# Shaping a minibinder against a DUF1249 domain-containing protein

Let us begin on the surface the binder covered. Our target, a DUF1249 domain-containing protein, offered an acidic loop, strands bearing nonpolar side chains and an arginine, and a helix rich in aromatic rings. An 88-residue minibinder lay across them, mainly through its N-terminal loop and first helix.

Target sequence: MDIEDNFLKSLYTQHNPKTYSEVSALFELNYQKILELLPTLKEITRDSVIYHDNEQDLYLFVEERTPYTGTFILTHILALESGAINRPDIKFKVFFDAKLLEVLSVCNESTLNNSHPYLAQCSDMNIQWELNTFMEKWLDYCLDKYQGRLWQTL

Starting binder: MRRPKPPTKSIAKFLAWRYVGFDYVFGPLIDALEQARQDYKKFSKEALEVLYEALEEELEANPDDEDLREVIREHMEVVREIIEEKSQ

The two are predicted to dock like this:
């Protein structure tokens, strides 16, 4: 196998191709995990927070709601030398009827992925797989640290 | 809303994984290291020291993937450079 400028792109596609079925299964898994963290998510219409004395506070921002969907941001707000920053600032959409969770952006970088010429040529399923695998890891971290804690409306 | 807190070790490990993983997957297609550098510059020296420790742990956790290890080392060098800049 020759190594060229496109080697990593070829290797990525060859070694880790993802189908719609595999990506869809990840959407379903993350839906189940968000409901473990937020059992009342379907009823939530206001920004919410879990306060923690020793760990970061965990914020849920509600960007959009319809009767059947919601767009949310799940993130910490971290102190900087001056001001604050949201990280990982994961924006996601939940389809309550279909029971799916799809990541829209991480660290406010979704537009770079969508606009990049090589990413437009890559399988959208591989991009979706990576973004939603990141969400799975984020949700596991959140469940480990915050499951069972009280969400308070802001 | 309570005042923001400095990053803990737990979130630093997650952020290290996020920046490195994104670079590892998408780095050849975009300038992911430079994008991460701009974020690293925003953190305090103390937060970067925690992040550096998290990167060291990721390096140790991944003994067999040399491509990933090289990405981790590149990020560690960038973080170290910024720590030095903030020390002067």
């Amino acid at each position: 196998m020759d190594i060229e400028d496109n080697f990593l792109k070829s290797l990525y596609t060859q070694h880790n191709p993802k189908t719609y079925s595999e990506v869809s299964a990840l959407f379903e898994l993350n839906y189940q995990k968000i409901l473990e963290l937020l059992p009342t998510l379907k009823e939530i219409t206001r920004d919410s927070v879990i306060y923690h004395d020793n760990e970061q506070d965990l914020y849920l921002f509600v960007e959009e709601r319809t009767p059947y969907t919601g767009t949310f941001i799940l993130t910490h707000i971290l102190a900087l030398e001056s001001g604050a920053i949201n990280r990982p600032d994961i924006k996601f959409k939940v389809f309550f009827d279909a029971k799916l969770l799809e990541v829209l952006s991480v660290c406010n970088e979704s537009t770079l992925n969508n606009s990049h010429p090589y990413l437009a040529q890559c399988s959208d399923m591989n991009i979706q797989w990576e973004l939603n695998t990141f969400m799975e890891k984020w949700l596991d971290y959140c469940l480990d640290k915050y499951q069972g804690r009280l969400w308070q409306t802001l | 809303m309570r005042r923001p807190k400095p990053p803990t070790k737990s979130i630093a490990k997650f952020l290290a994984w996020r920046y490195v993983g994104f670079d590892y997957v998408f780095g050849p297609l975009i300038d992911a290291l430079e994008q991460a550098r701009q974020d690293y510059k925003k953190f305090s020296k103390e937060a970067l020291e925690v992040l550096y420790e998290a990167l060291e742990e990721e390096l140790e956790a991944n003994p067999d993937d040399e491509d990933l290890r090289e990405v981790i080392r590149e990020h560690m060098e960038v973080v170290r450079e910024i720590i030095e800049e903030k020390s002067q």

The structures were all computed rather than measured, so every effect on binding is a prediction. A script chose each replacement and made it on the running best, against which the new design was judged.

## 1. L15M

L15M, in the binder's first helix, was predicted to diminish binding. Leucine had rested against target R87, whereas the methionine design could not be placed reliably. A flexible, unbranched chain may have fitted this spot less well. Leucine stayed.

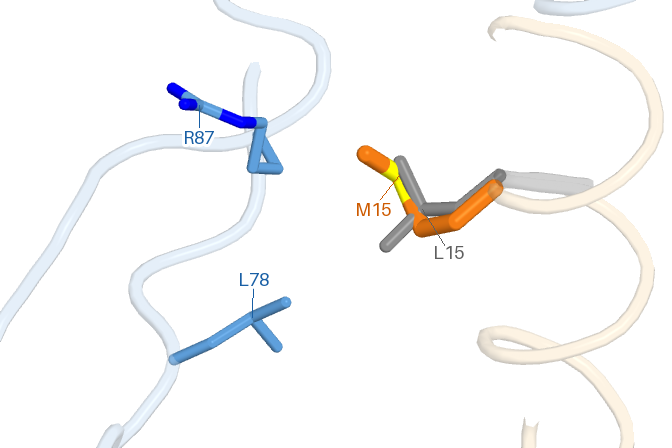
L15M beside target L78 and R87, with the old side chain gray, the new one orange and target residues blue. The close-ups each come from a single predicted structure, whose polar contacts are dashed; a bond that most other predictions lack is treated as absent in the text.

## 2. I11E

A turn earlier in that helix, I11E was predicted to be deleterious. Isoleucine had touched target H76 and W138; with glutamate, no dependable arrangement emerged. Partly burying a negative charge beside those rings was probably costly, and the replacement was dropped.

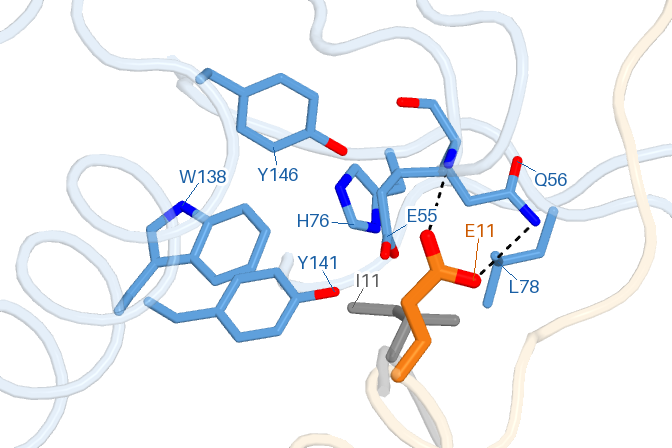
I11E among target Q56, H76, L78, W138 and Y141.

## 3. F43V

F43V, in the loop after the binder's second helix, was predicted to diminish binding sharply. The ring had leaned on target L80, and valine may have been too short to reach it, though the new complex was too uncertain to tell. Phenylalanine was retained.

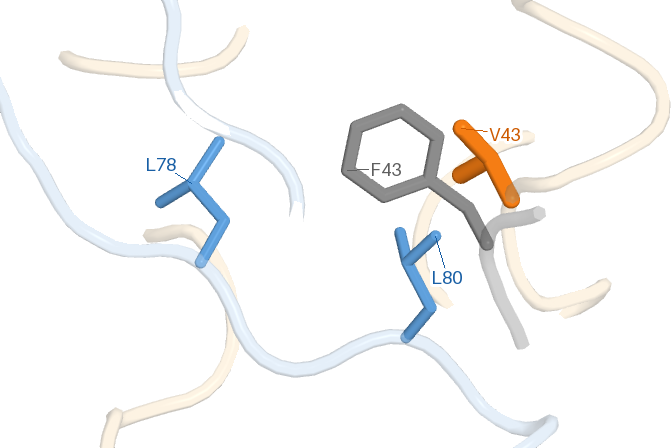
F43V near target L78 and L80.

## 4. K5N

In the binder's N-terminal loop, K5N was predicted to be strongly deleterious. Consider what lysine had done: it formed a salt bridge with target D57 and hydrogen bonds to the backbone of target H52 and E55, while its own backbone paired with that of target A79. Asparagine, shorter and uncharged, presumably could not sustain this network. The design found no convincing placement and was set aside.

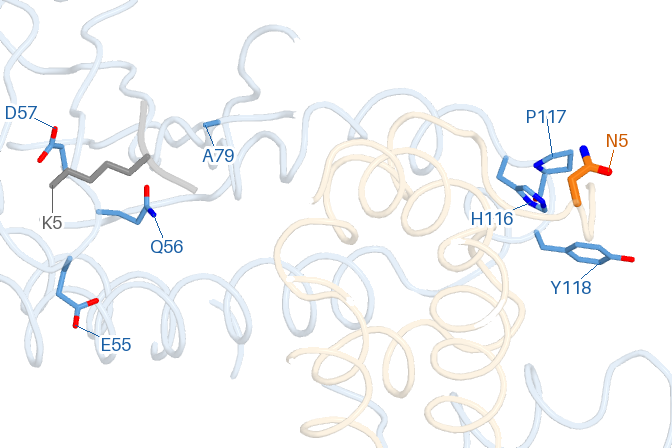
K5N laid onto the earlier design's pose, with target E55, Q56, D57 and A79.

## 5. K5M

A large loss of binding was also predicted for K5M, again without a trustworthy complex. Methionine approaches lysine's length but can neither pair with target D57 nor donate side-chain hydrogen bonds. Together, the two replacements suggested that the acidic loop needed the charged tip, so lysine remained.

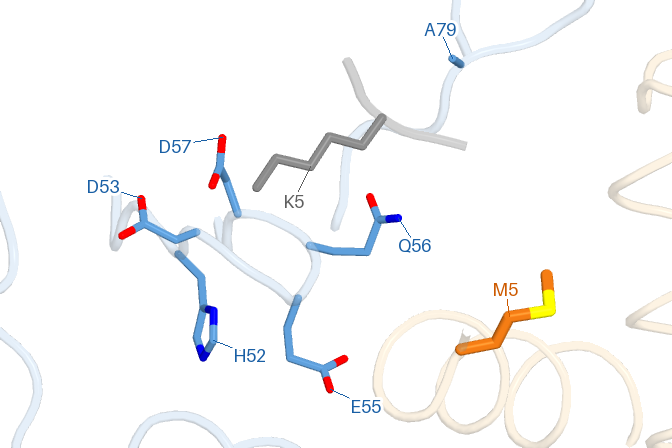
K5M laid onto the earlier design's pose, with target H52, E55, D57 and A79.

## 6. Q35H

Q35H, in the binder's second helix, was predicted to diminish binding. Glutamine had only grazed target L112, yet with histidine the binder's placement became uncertain. So faint a contact did not explain the result. The starting design was still the running best.

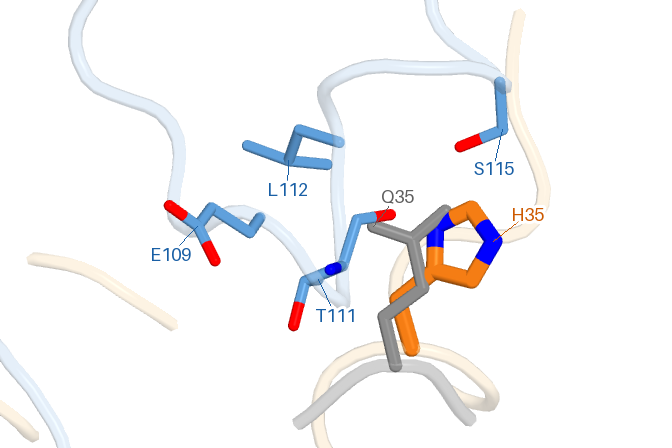
Q35H near target E109, T111, L112 and S115.

## 7. V25R

Back in the first helix, V25R was predicted to boost binding. Valine had touched target Y12 and E130. Arginine lay against E130 and added a salt bridge to it, a likely source of the gain.

Elsewhere, binder F22 met target L112 and binder P28 met target F7, while binder L15 and Y19 lost their contacts with target R87. This design became the running best.

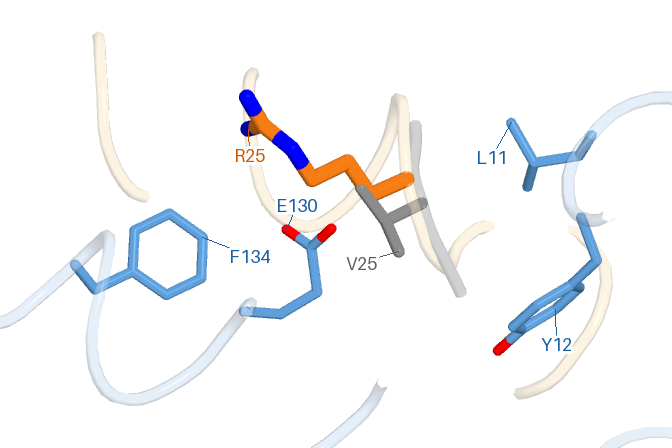
V25R with target L11, Y12, E130 and F134.

## 8. I11S

I11S was predicted to be highly beneficial. In the running best, isoleucine had contacted target Q56, H76, W138 and Y141; serine kept only Q56. But look at its neighbours: binder F14 gained target F134 and Y141, and binder L15 gained target L78.

A small side chain may have let the helix settle more snugly, without the charge that glutamate had brought. I11S was carried forward with V25R.

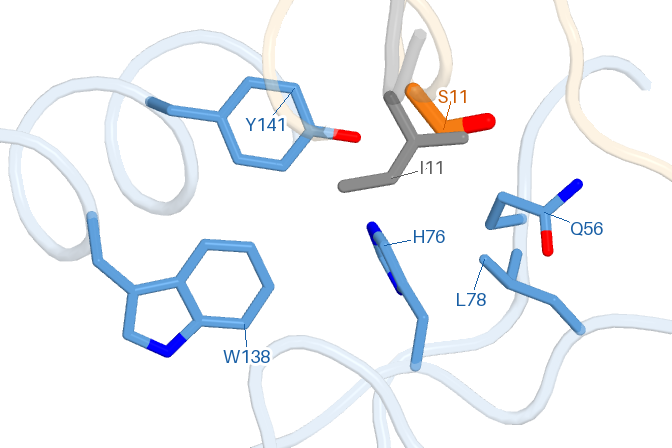
I11S among target Q56, H76, L78, W138 and Y141.

## 9. S11K

At the same position, S11K was predicted to diminish binding greatly. Lysine kept target Q56, reached H76 and L78, and hydrogen-bonded to H76 and the backbone of R87. Binder R2 and P7 gained contacts too.

However, binder L15 lost target L78 and R87, and binder T8 lost its hydrogen bond to target E55. The long chain perhaps made its contacts at its neighbours' expense in this design. Serine stayed.

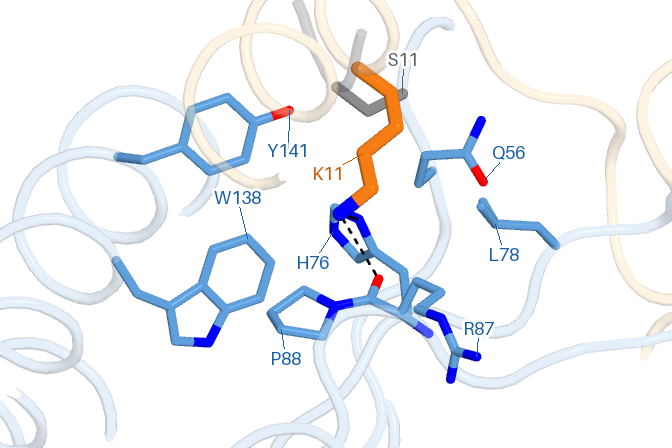
S11K with target Q56, H76, L78 and R87.

## 10. E70D

E70D, in the binder's fourth helix, was predicted to be neutral. Neither acid made lasting contact with the target, which probably made the shortening harmless. Binder R18 and F26 shifted some contacts, but the running best was unchanged.

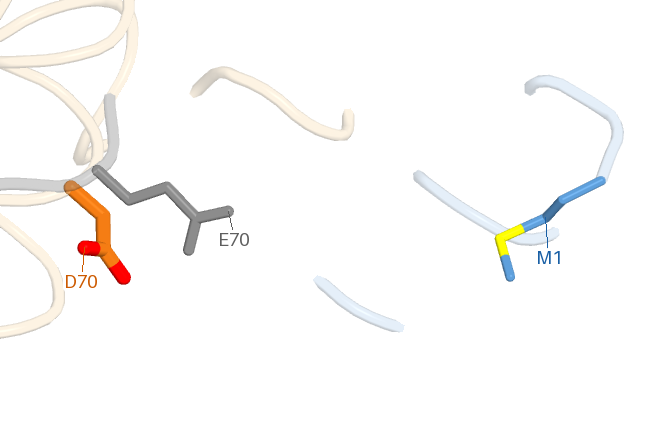
E70D shown with target M1.

## 11. F22Y

The first-helix replacement F22Y was predicted to be deleterious. Phenylalanine had nestled against target V106, L112 and F134, of which tyrosine kept only L112. Binder F26 and L29 also lost contacts, although binder I30 gained target H116. The added hydroxyl seemed poorly suited to this nonpolar patch and was not kept.

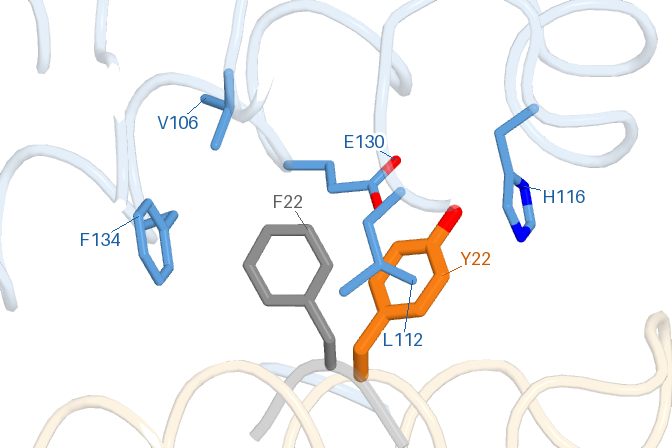
F22Y beside target V106, L112 and F134.

## 12. S44K

For S44K, in the loop after the second helix, the predicted effect was neutral. Serine had brushed target E81. Lysine rested against it more fully but formed no salt bridge, perhaps explaining why the opposite charges brought no advantage. The running best kept serine.

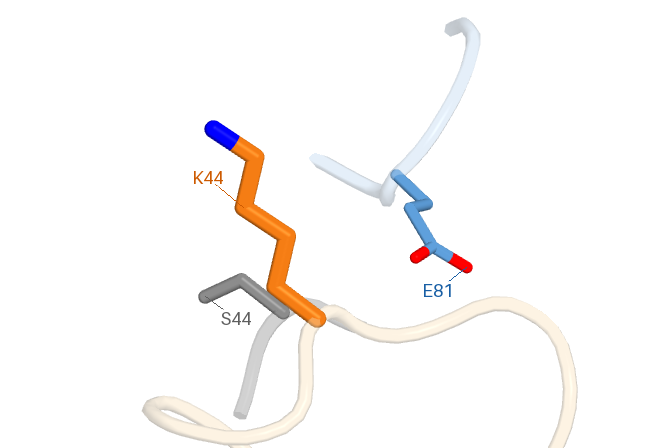
S44K beside target E81.

## 13. R18F

R18F, midway along the first helix, was predicted to boost binding. Arginine had lain against target V106 and F134 without a salt bridge. Phenylalanine kept both and added target P88, suggesting that this nonpolar site preferred a ring to a charge.

Target F134 also gained binder R25 and F26 while losing binder F14. Binder I30 reached target H116, and binder F26 left target L112. R18F joined the running best.

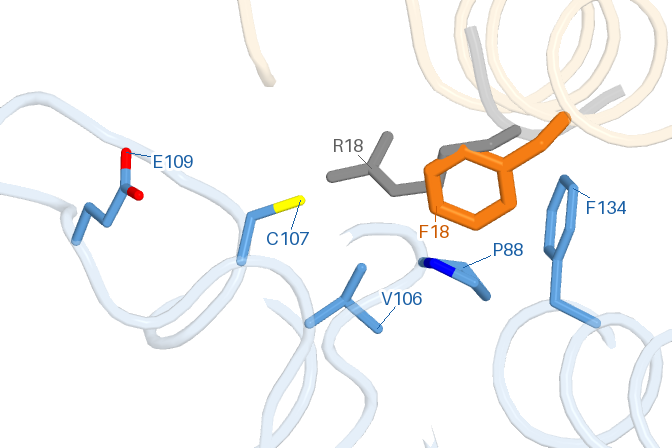
R18F among target P88, V106 and F134.

## 14. D39Y

In the second helix, D39Y was predicted to diminish binding. Aspartate had formed a salt bridge with target R87; tyrosine instead lay against R87 and I85. Among other shifts, binder F18 lost target P88 and binder F43 lost target L78. The new packing apparently did not repay these losses, so aspartate remained.

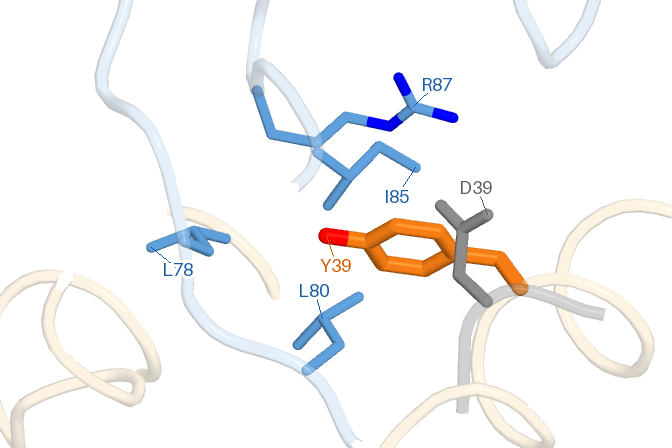
D39Y near target L78, L80, I85 and R87.

## 15. S11K

S11K, now made on the design carrying R18F, was predicted to be neutral. Like serine, lysine touched target Q56 and made a backbone hydrogen bond to target Y141. It again reached target H76, L78 and the backbone of R87, while binder F18 traded target V106 for I90.

This time binder T8 and L15 kept their contacts, which may explain why the earlier penalty vanished. With no gain, serine was retained.

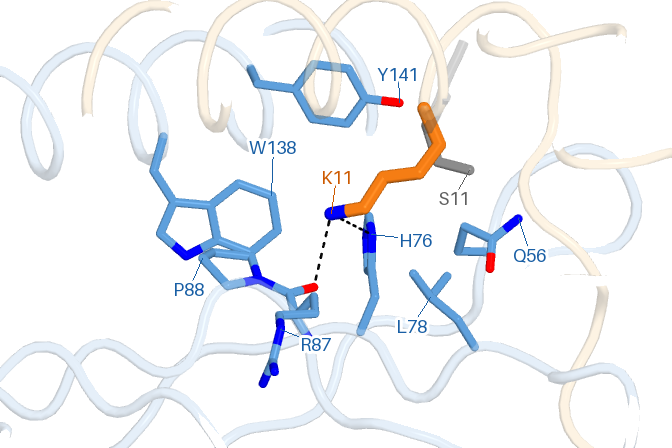
S11K with target Q56, H76, L78, R87 and Y141.

## What this target wants from a binder

The overall best design carried V25R, I11S and R18F. It was predicted to bind far better than the start, with a confidently modelled interface.

Final binder: MRRPKPPTKSSAKFLAWFYVGFDYRFGPLIDALEQARQDYKKFSKEALEVLYEALEEELEANPDDEDLREVIREHMEVVREIIEEKSQ

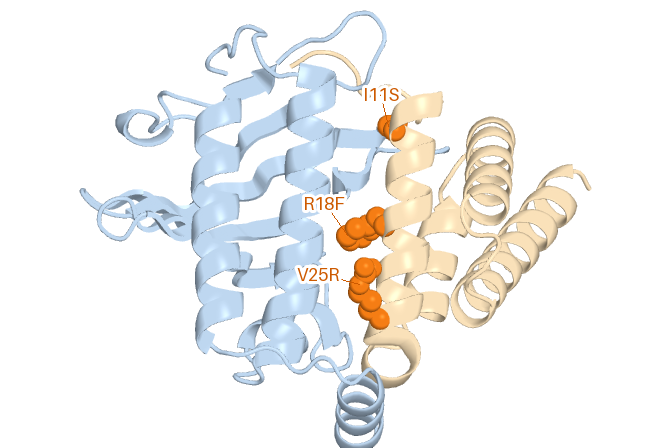
The final complex, with the target pale blue, the binder pale orange and the side chains changed by I11S, R18F and V25R as orange spheres.

The predictions favored a nonpolar, largely aromatic face on the first helix. Binder F14, W17, F18, F22 and F26 covered the region around target P88, V106, L119, F134 and W138. Beside it, binder L15 and F43 covered target L78, with F43 also on L80.

They also favored charges with definite partners: binder K5 with target D57, binder R25 with target E130, and binder D39 with target R87. At binder position 11, small, uncharged serine was preferred to isoleucine, while lysine at best matched it, depending on its surroundings.

The predictions argued against removing the binder's charge at 5 or 39, shrinking 43 to valine, or placing glutamate at 11, methionine at 15, tyrosine at 22 or histidine at 35. Extra contacts at a single position were no guarantee of better predicted binding; what the neighbours gained or lost appeared to matter too.